A protein surface made of strands and a short loop poses a mixed chemical problem: a binder must cover exposed nonpolar side chains while finding partners for the charged and polar groups between them. The site here was such a surface, on a transcription elongation factor GreA/GreB C-terminal domain-containing protein from Acidobacteriota, and the binder was a nanobody.

Target sequence: MATTYEEGQHVKHGQYGLGTILASDDERTAIDFVQHGTKKFVTSMVVLELTDEAPAKKAKKPRRAAKAKK

Starting nanobody: QVQLVESGGALVQPGGSLRLSCAASGRTSGIISVRWYRQAPGKEREWVAYINKRDGEILYEDSVKGRFTISRDDARNTVYLQMNSLKPEDTAVYYCAAVDFDDGQIYDYWGQGTQVTVSS

Predicted complex (target, then binder):
């Protein structure tokens, strides 16, 4: 049984970069990539990293000044 | 079943502004995202900006951040690219592309392009 993805999940692909899952079932996964448009993959073979970070949101940077300690 | 037409390209001086339009016609209800690309003479086409129509997510290529703004007018089925502080290196043919997802089928549509020239 192949791992499937949910519509709207943000993912990163090694070749195509950031994308959003359009549809996924046991056989096919379709992704809308920010820079490349849509690509379809065999679900059991595609390698994706899940990311929760929306591109418009910034992760907090470490806030260390040289002398500041908590 | 979707047609895209770009407009607004022109010759402008460095520091000037232009607004490009990408008007969609036909069965547009399935369009989920729109992108702008550009291609300068002798170079490969490059991505410029992206808007997701489902969630409003907007992204830009680093060299245009703060100068270009993508937006939409759903009533007119049109996506815009506002280009400010234009530089000679922005000279290119600009293309819009749309992703349509309808009834399990995915289609990519492209416009014909509009020429932007930034020159003294």
């Amino acid at each position: 049984m192949a791992t499937t993805y949910e519509e709207g999940q943000h993912v990163k692909h090694g070749q195509y970069g950031l994308g959003t899952i359009l549809a996924s079932d046991d056989e096919r996964t379709a992704i809308d990539f920010v820079q490349h448009g849509t690509k379809k993959f065999v679900t059991s073979m595609v390698v994706l990293e899940l990311t929760d970070e929306a591109p418009a949101k910034k992760a907090k940077k470490p806030r260390r000044a040289a002398k500041a300690k908590k | 079943q979707v047609q895209l037409v770009e407009s607004g390209g022109a010759l402008v001086q460095p520091g000037g502004s232009l607004r490009l339009s990408c008007a969609a016609s036909g069965r547009t209800s399935g369009i989920i995202s729109v992108r702008w690309y550009r291609q300068a003479p002798g170079k490969e086409r490059e991505w410029v900006a992206y808007i997701n129509k489902r969630d409003g997510e907007i992204l830009y290529e680093d060299s245009v951040k703060g100068r270009f703004t993508i937006s939409r007018d759903d009533a007119r089925n049109t996506v815009y690219l506002q280009m400010n502080s234009l530089k000679p290196e922005d000279t290119a043919v600009y293309y819009c592309a749309a992703v349509d997802f309808d009834d399990g089928q995915i289609y990519d549509y492209w416009g014909q392009g509009t020429q932007v020239t930034v020159s003294s």

All structures were modeled, and every verdict on binding was a prediction drawn from those models, not a measurement. Residues are numbered sequentially along each chain, without an antibody numbering scheme.

At the start, the nanobody's first binding loop, CDR1, met target Asp32 with a hydrogen bond from Ser33 and a salt bridge from Arg35. Binder Tyr50 and Leu59 in CDR2, with framework Tyr37 and Trp47, gathered around the target's Val34–Gln35 loop. Binder Ile32 lay against target Leu22, and CDR3 reached target Leu22 and Thr38.

## Round 1: Positions 102 and 106

Two replacements were made in CDR3, Asp102→Leu and Ile106→Ala. Asp102 had no stable contact with the target, while Ile106 rested on target Leu22 and Thr38. The variant was predicted to bind more tightly and became the best design so far.

Leu102 also found no lasting partner, and Ala106 kept only the Thr38 contact. Nearby, binder Val99 reached target Gly37, binder Phe101 met target Ala23, and binder Asp108 hydrogen-bonded to the backbone of target Thr38. The smaller alanine may have let CDR3 settle closer, though neither replacement was tested alone.

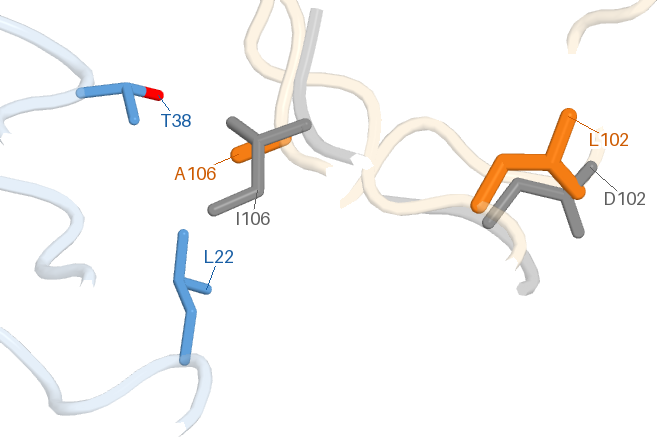
Ile106→Ala and Asp102→Leu with target Leu22 and Thr38, the old binder overlaid on the new pose; old side chains are gray, new ones orange and target residues blue. The close-ups each come from a single predicted structure, whose polar contacts are dashed; the text counts only contacts that most of the models share.

## Round 2: Positions 54 and 106

Arg54→Lys in CDR2 was paired with Ala106→Leu. Arg54 had formed a salt bridge with target Glu7, and Ala106 had touched target Thr38. Computed binding went down sharply, and the pair was discarded.

The nanobody could no longer be placed with confidence, so there were no contacts to interpret. Since lysine preserves the positive charge, renewed bulk at 106 was a plausible cause, but an unproven one.

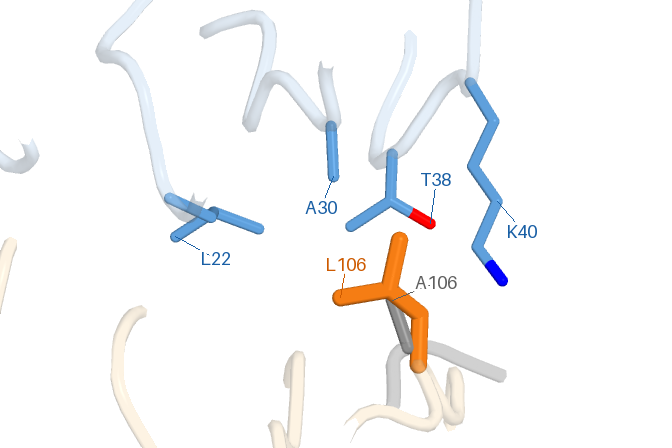
Ala106→Leu with target Leu22, Ala30, Thr38 and Lys40.

## Round 3: Position 57

Glu57→Tyr changed a CDR2 residue that only grazed target His10. Computed binding stayed about level, and Glu57 was retained.

The tyrosine lay against His10, while target Asp32 gained a contact with binder Ile32 and a hydrogen bond from binder Tyr50. These additions brought no evident benefit, showing that more contacts need not mean a better prediction.

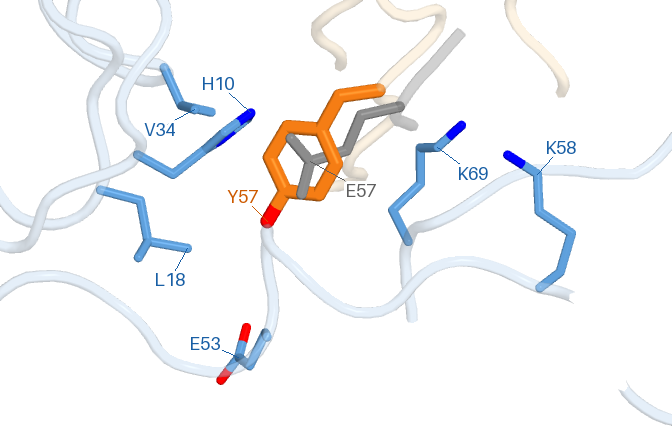
Glu57→Tyr with target residues including His10, Leu18 and Val34.

## Round 4: Position 55

Asp55→Gln altered another CDR2 residue that brushed target His10. The variant was predicted to bind about as well as the best design so far and was not adopted.

The pose shifted, binder Gln55 and Glu57 both hydrogen-bonded to His10, and binder Tyr50 bonded to target Asp32. Exposed polar groups already bond to water, so exchanging partners may have yielded little.

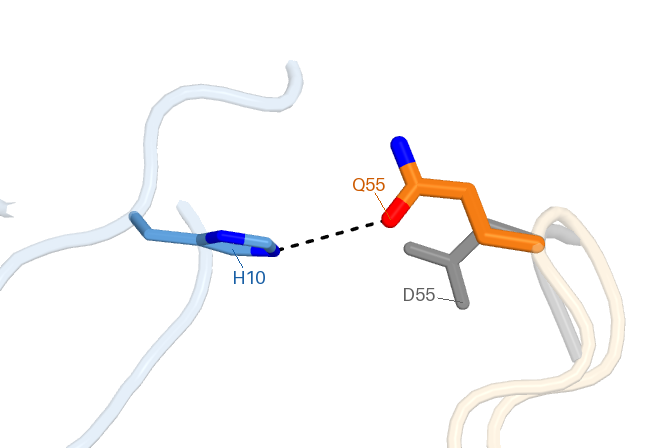
Asp55→Gln beside target His10, with the old binder overlaid on the new pose.

## Round 5: Positions 33 and 59

Ser33→Tyr and Leu59→Trp put aromatic rings into CDR1 and CDR2. Ser33 had hydrogen-bonded to target Asp32, and Leu59 had leaned on target Val34. The result was a far poorer predicted binder and was dropped.

No reliable pose emerged. Tyrosine carries its hydroxyl much farther out than serine and may not have fitted beside Asp32, although the bulky tryptophan could also have been responsible.

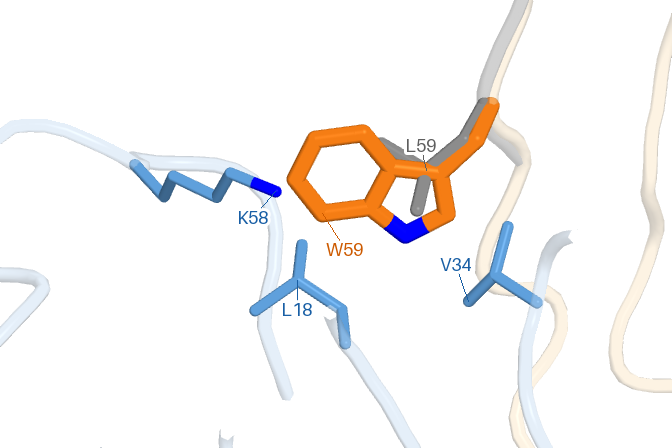
Leu59→Trp with target Leu18, Val34 and Lys58, the variant overlaid on the earlier pose.

## Round 6: Positions 32 and 50

The binder received Ile32→Asn and Tyr50→Pro. Ile32 had covered target Leu22, and Tyr50 had covered target Val34. This variant was predicted to bind much more weakly, so both original residues stayed.

Its placement on the target was uncertain. Both replacements removed nonpolar surface, and proline, which lacks a backbone NH, may also have distorted the strand leading into CDR2.

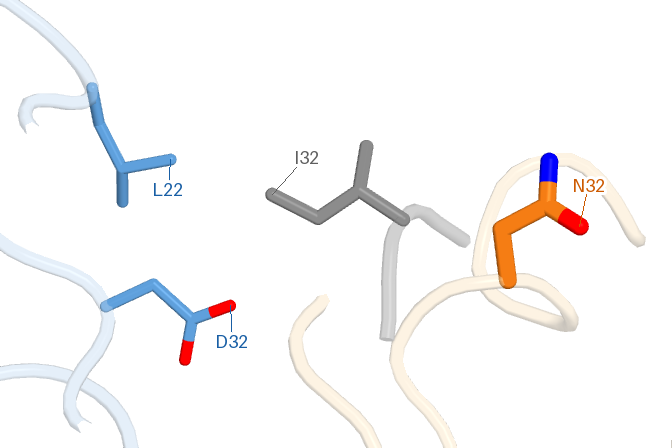
Ile32→Asn with target Leu22 and Asp32, the variant overlaid on the earlier pose.

## Round 7: Position 50

Tyr50→Arg alone replaced the binder ring that lay against target Val34. Computed binding fell steeply, and the tyrosine was kept.

Again the model gave no trustworthy arrangement, but this time a single replacement accounted for it. A flexible, charged side chain was probably a poor substitute for an aromatic face beside valine, even with the acidic target Asp32 nearby.

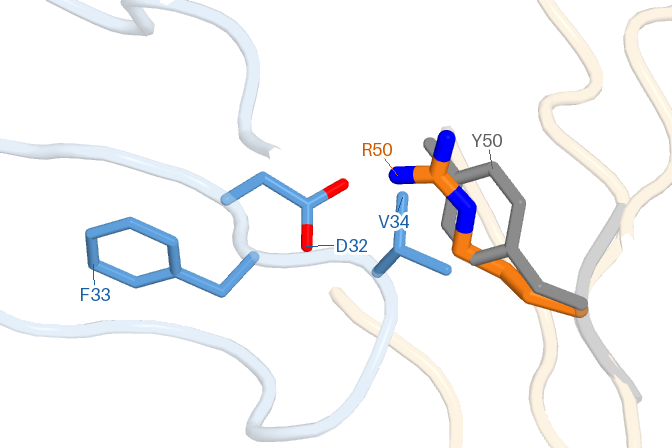
Tyr50→Arg with target Asp32, Phe33 and Val34, the variant overlaid on the earlier pose.

## Round 8: Positions 32 and 99

Ile32→Phe in CDR1 came with Val99→Thr in CDR3. Ile32 had touched target Leu22, and Val99 had sat against target Asp32 and Gly37. Computed binding went up, and both replacements were carried forward.

Phe32 spread across target Thr20, Leu22 and Asp32, while Thr99 stayed against Asp32 and hydrogen-bonded to it. Binder Tyr50 also bonded to that aspartate, and binder Arg35 and Leu59 reached target Gly37 and Pro55, respectively. The broader ring, the removal of a nonpolar methyl group from beside a carboxylate, or both could have helped.

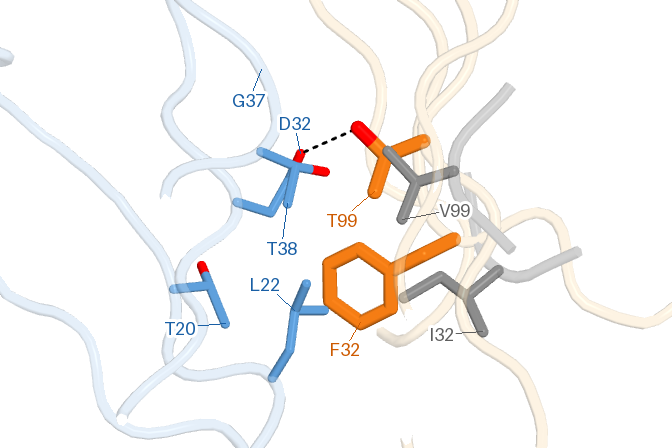
Val99→Thr and Ile32→Phe with target Thr20, Leu22, Asp32, Gly37 and Thr38.

## Round 9: Position 52

Asn52→Arg lengthened a CDR2 residue that had no consistent target contact. The variant was a better predicted binder and took over as the best design so far.

Arg52 hydrogen-bonded to target Thr20, while binder Leu59 left target Pro55 and binder Ala106 left target Thr38. Arginine's reach probably let it span a gap that asparagine could not.

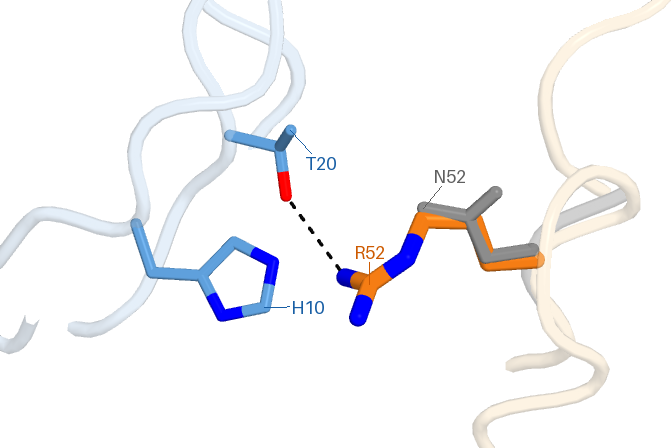
Asn52→Arg with target His10 and Thr20.

## Round 10: Position 99

Thr99→Lys replaced the CDR3 residue that touched and hydrogen-bonded to target Asp32. The nanobody was now predicted to bind far more weakly, and the replacement was rejected.

No dependable pose was found. Lysine might seem a natural partner for aspartate, but binder Arg35 already supplied a positive charge there, and a space that had held valine and threonine probably could not take a long side chain.

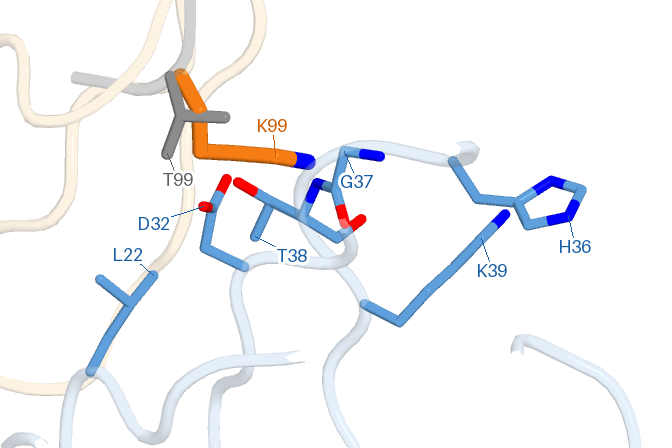
Thr99→Lys with target residues including Asp32, Gly37 and Thr38, the variant overlaid on the earlier pose.

## Round 11: Positions 33 and 52

Ser33→Asn and Arg52→Gln exchanged the binder's hydrogen-bonding partners for target Asp32 and Thr20, respectively. Computed binding dropped a long way, and neither was kept.

Both new amides bonded to the same target residues as before, but the pose moved. Binder Thr99 lost its close fit against Asp32, binder Ala106 lost a backbone hydrogen bond to target Lys40, and both picked up target Thr38. Extra bulk at 33 may have displaced the binder, though the contacts did not explain so large a drop.

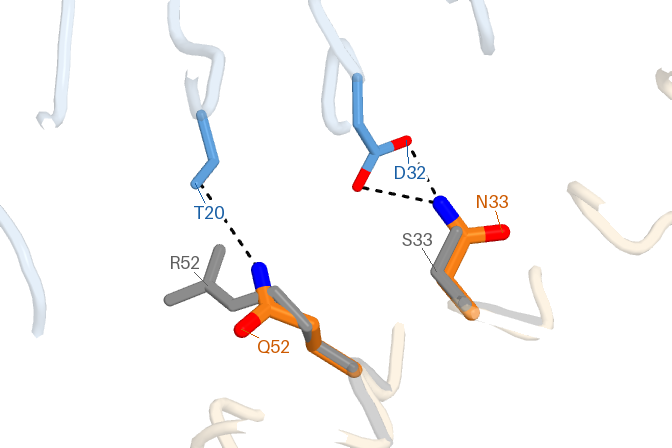
Arg52→Gln and Ser33→Asn with target Thr20 and Asp32, the old binder overlaid on the new pose.

## Round 12: Positions 32 and 35

Phe32→Gln and Arg35→Lys both fell in CDR1. Phe32 had spanned target Thr20, Leu22 and Asp32, while Arg35 had paired with Asp32 and touched target Gly37. This made a poorer predicted binder, which was set aside.

In a shifted pose, Gln32 touched only Leu22, and Lys35 kept the salt bridge but lay against target Val34. Binder Tyr50 and Ala106 lost their bonds to target Asp32 and Lys40, although binder Arg52 and Ala106 gained contacts with target His10 and Thr38. Reduced coverage at 32 or altered salt-bridge geometry could explain the decline.

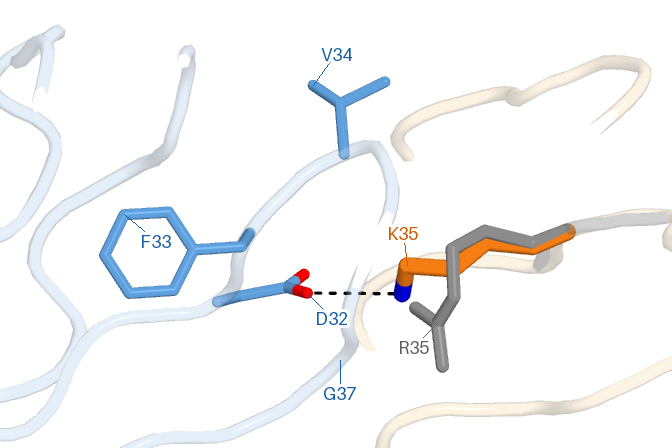
Arg35→Lys with target Asp32, Phe33, Val34 and Gly37, the old binder overlaid on the new pose.

## Round 13: Positions 32 and 34

Phe32→Ile was combined with Val34→Thr in CDR1. The ring had covered target Thr20, Leu22 and Asp32, whereas the binder's own Val34 had no regular target contact. Computed binding went down, leaving the best design so far unchanged.

Ile32 reached only Leu22, and Thr34 found no steady partner. Binder Thr99 loosened against target Asp32, while binder Ala106 regained target Thr38. As in round 12, losing the ring was a likely cause, though a polar residue at 34 might have disturbed the nanobody itself.

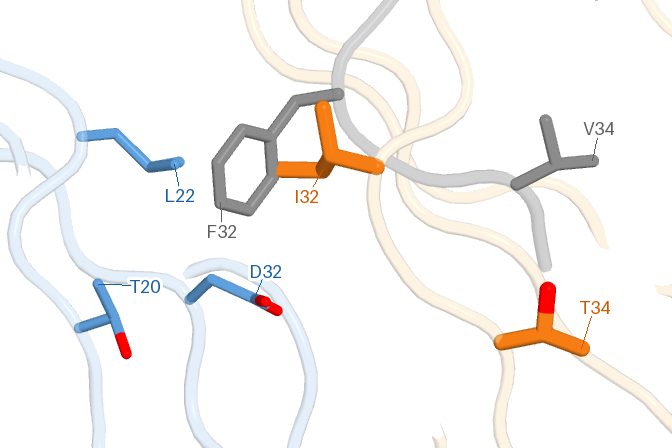
Binder Phe32→Ile and Val34→Thr with target Thr20, Leu22 and Asp32.

## Round 14: Position 59

Leu59→Phe enlarged a CDR2 side chain resting on target Val34. Predicted binding was essentially unchanged, so leucine remained.

Phe59 kept that contact and extended to target Leu18. There was apparently room for a ring, but leucine may already have provided most of the useful coverage.

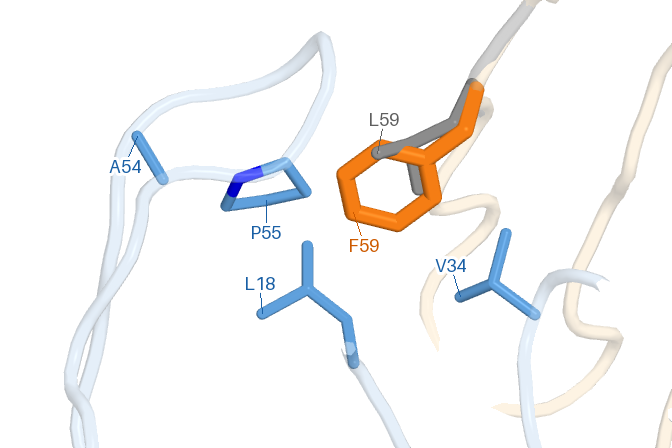
Leu59→Phe with target Leu18, Val34, Ala54 and Pro55, the old binder overlaid on the new pose.

## Round 15: Positions 52 and 57

Arg52→Asn and Glu57→Met were tried together in CDR2. Arg52 had bonded to target Thr20, and Glu57 by now had no persistent contact. The variant was a comparable predicted binder and was not carried forward.

Asn52 only grazed Thr20, and Met57 brushed target His10, Leu18, Thr20 and Val34. Binder Asp55 gained a hydrogen bond to His10, while binder Ala106 lost its bond to target Lys40. Given round 9, the methionine or the new His10 bond may have offset the loss of arginine.

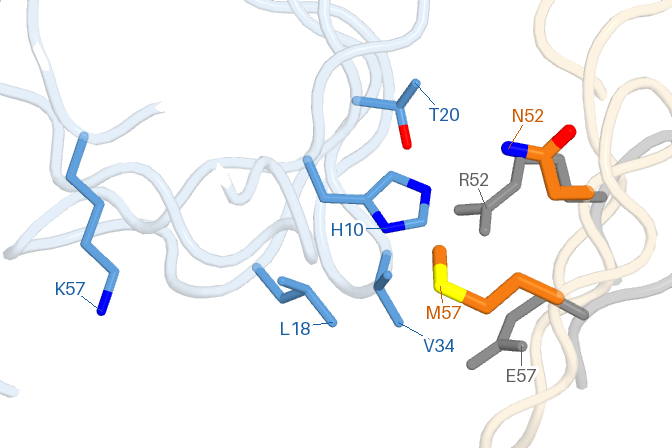
Glu57→Met and Arg52→Asn with target residues including His10, Leu18, Thr20 and Val34.

## Round 16: Positions 54 and 101

Arg54→Ser in CDR2 accompanied Phe101→His in CDR3. Arg54 had lain against target Gly8, and Phe101 against target Leu22 and Ala23. Computed binding hardly moved, and neither replacement was adopted.

Ser54 made no lasting contact, while His101 touched Leu22 and hydrogen-bonded to its backbone. Either both positions were tolerant, or a gain at one masked a loss at the other.

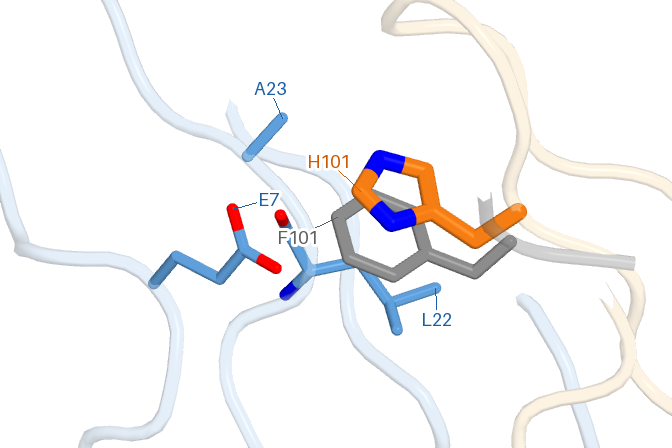
Phe101→His with target Glu7, Leu22 and Ala23.

## Round 17: Positions 99 and 106

Thr99→Arg and Ala106→Leu enlarged two CDR3 residues. Thr99 had bonded to target Asp32, and the backbone of Ala106 to target Lys40. The variant was predicted to bind much more weakly and was discarded.

It could not be positioned reliably. The result echoed lysine at 99 in round 10 and leucine at 106 in round 2, suggesting crowding under CDR3 without showing how much each replacement contributed.

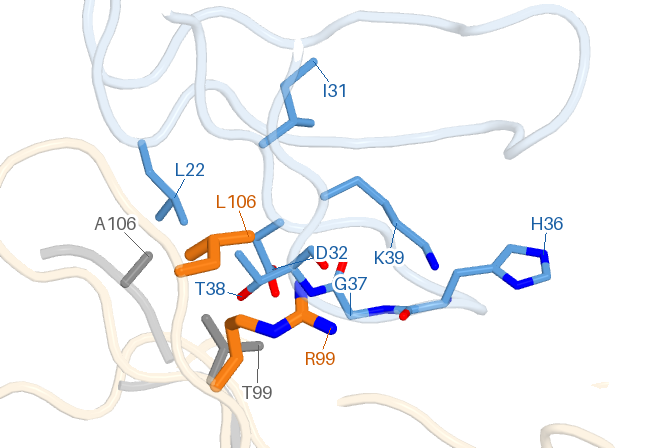
Thr99→Arg and Ala106→Leu with target residues including Leu22, Asp32 and Thr38, the variant overlaid on the earlier pose.

## Round 18: Position 99

Thr99→Ala removed the binder hydroxyl that bonded to target Asp32. Computed binding held roughly steady, and threonine stayed.

Ala99 made only glancing contact with target Asp32 and Thr38, and binder Ala106 traded its bond to target Lys40 for contact with Thr38. The threonine's hydrogen bond thus seemed dispensable, and small size probably mattered more at this position.

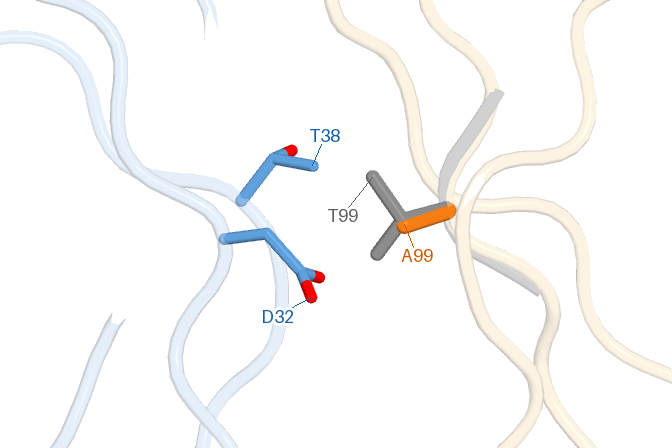
Thr99→Ala with target Asp32 and Thr38, the old binder overlaid on the new pose.

## Round 19: Position 35

Arg35→Ser shortened the CDR1 residue that formed a salt bridge with target Asp32 and touched target Gly37. A much poorer predicted binder resulted, so arginine was retained.

Ser35 merely brushed target Val34, and the salt bridge was gone. With no other replacement involved, the likely explanation was that Asp32, covered by the binder, needed a positive partner.

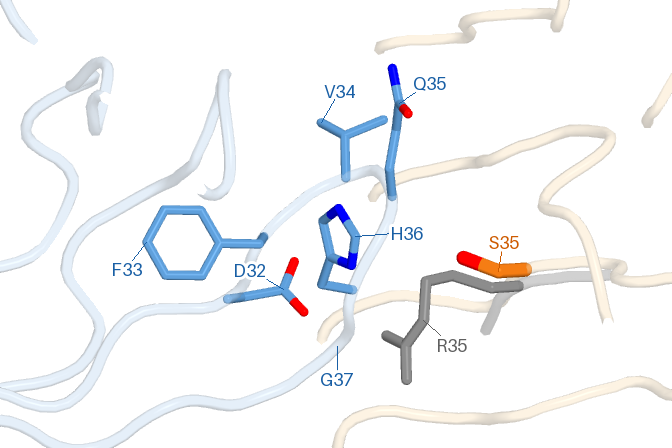
Arg35→Ser with target Asp32, Phe33, Val34, Gln35, His36 and Gly37.

## What the predictions favored

The best design overall came from round 9 and carried Ile32→Phe, Asn52→Arg, Val99→Thr, Asp102→Leu and Ile106→Ala. It was predicted to bind far more tightly than the starting nanobody, and its interface was modeled with confidence.

Final nanobody: QVQLVESGGALVQPGGSLRLSCAASGRTSGIFSVRWYRQAPGKEREWVAYIRKRDGEILYEDSVKGRFTISRDDARNTVYLQMNSLKPEDTAVYYCAATDFLDGQAYDYWGQGTQVTVSS

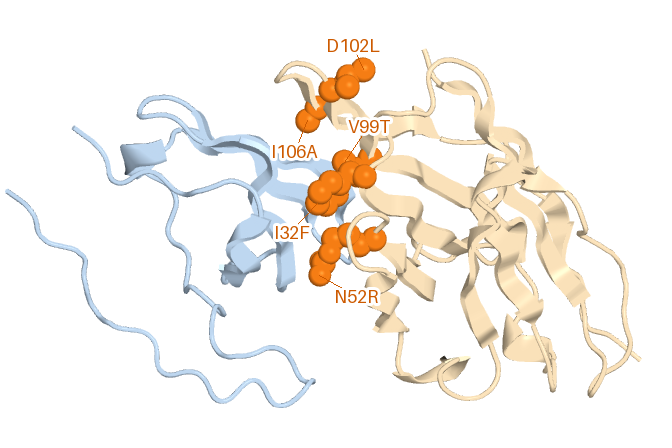
The whole final complex, with the target pale blue, the binder pale orange and the side chains that differ from the start shown as orange spheres.

The predictions favored a binder organized around target Asp32, with arginine at binder position 35 to balance the charge, serine at 33 to donate a hydrogen bond, and a small residue such as threonine or alanine at 99. Around this polar center they favored aromatic cover, with binder Phe32 across target Thr20 and Leu22 and binder Tyr50 on target Val34, backed by leucine or phenylalanine at 59. Binder Arg52 added a useful reach to target Thr20, and alanine appeared to suit binder position 106, though it was never tested alone. Binder Tyr37 and Trp47 held the target's loop and binder Asp108 held target Thr38, but none of them was varied.

Extra contacts from binder positions 55 and 57 offered little on their own. The clearest things to avoid, according to the predictions, were losing the positive charge at 35, putting arginine in place of the ring at 50, and placing a long, positive side chain at 99. Paired replacements also argued, less directly, against enlarging 33 or 106 and against giving up the ring at 32.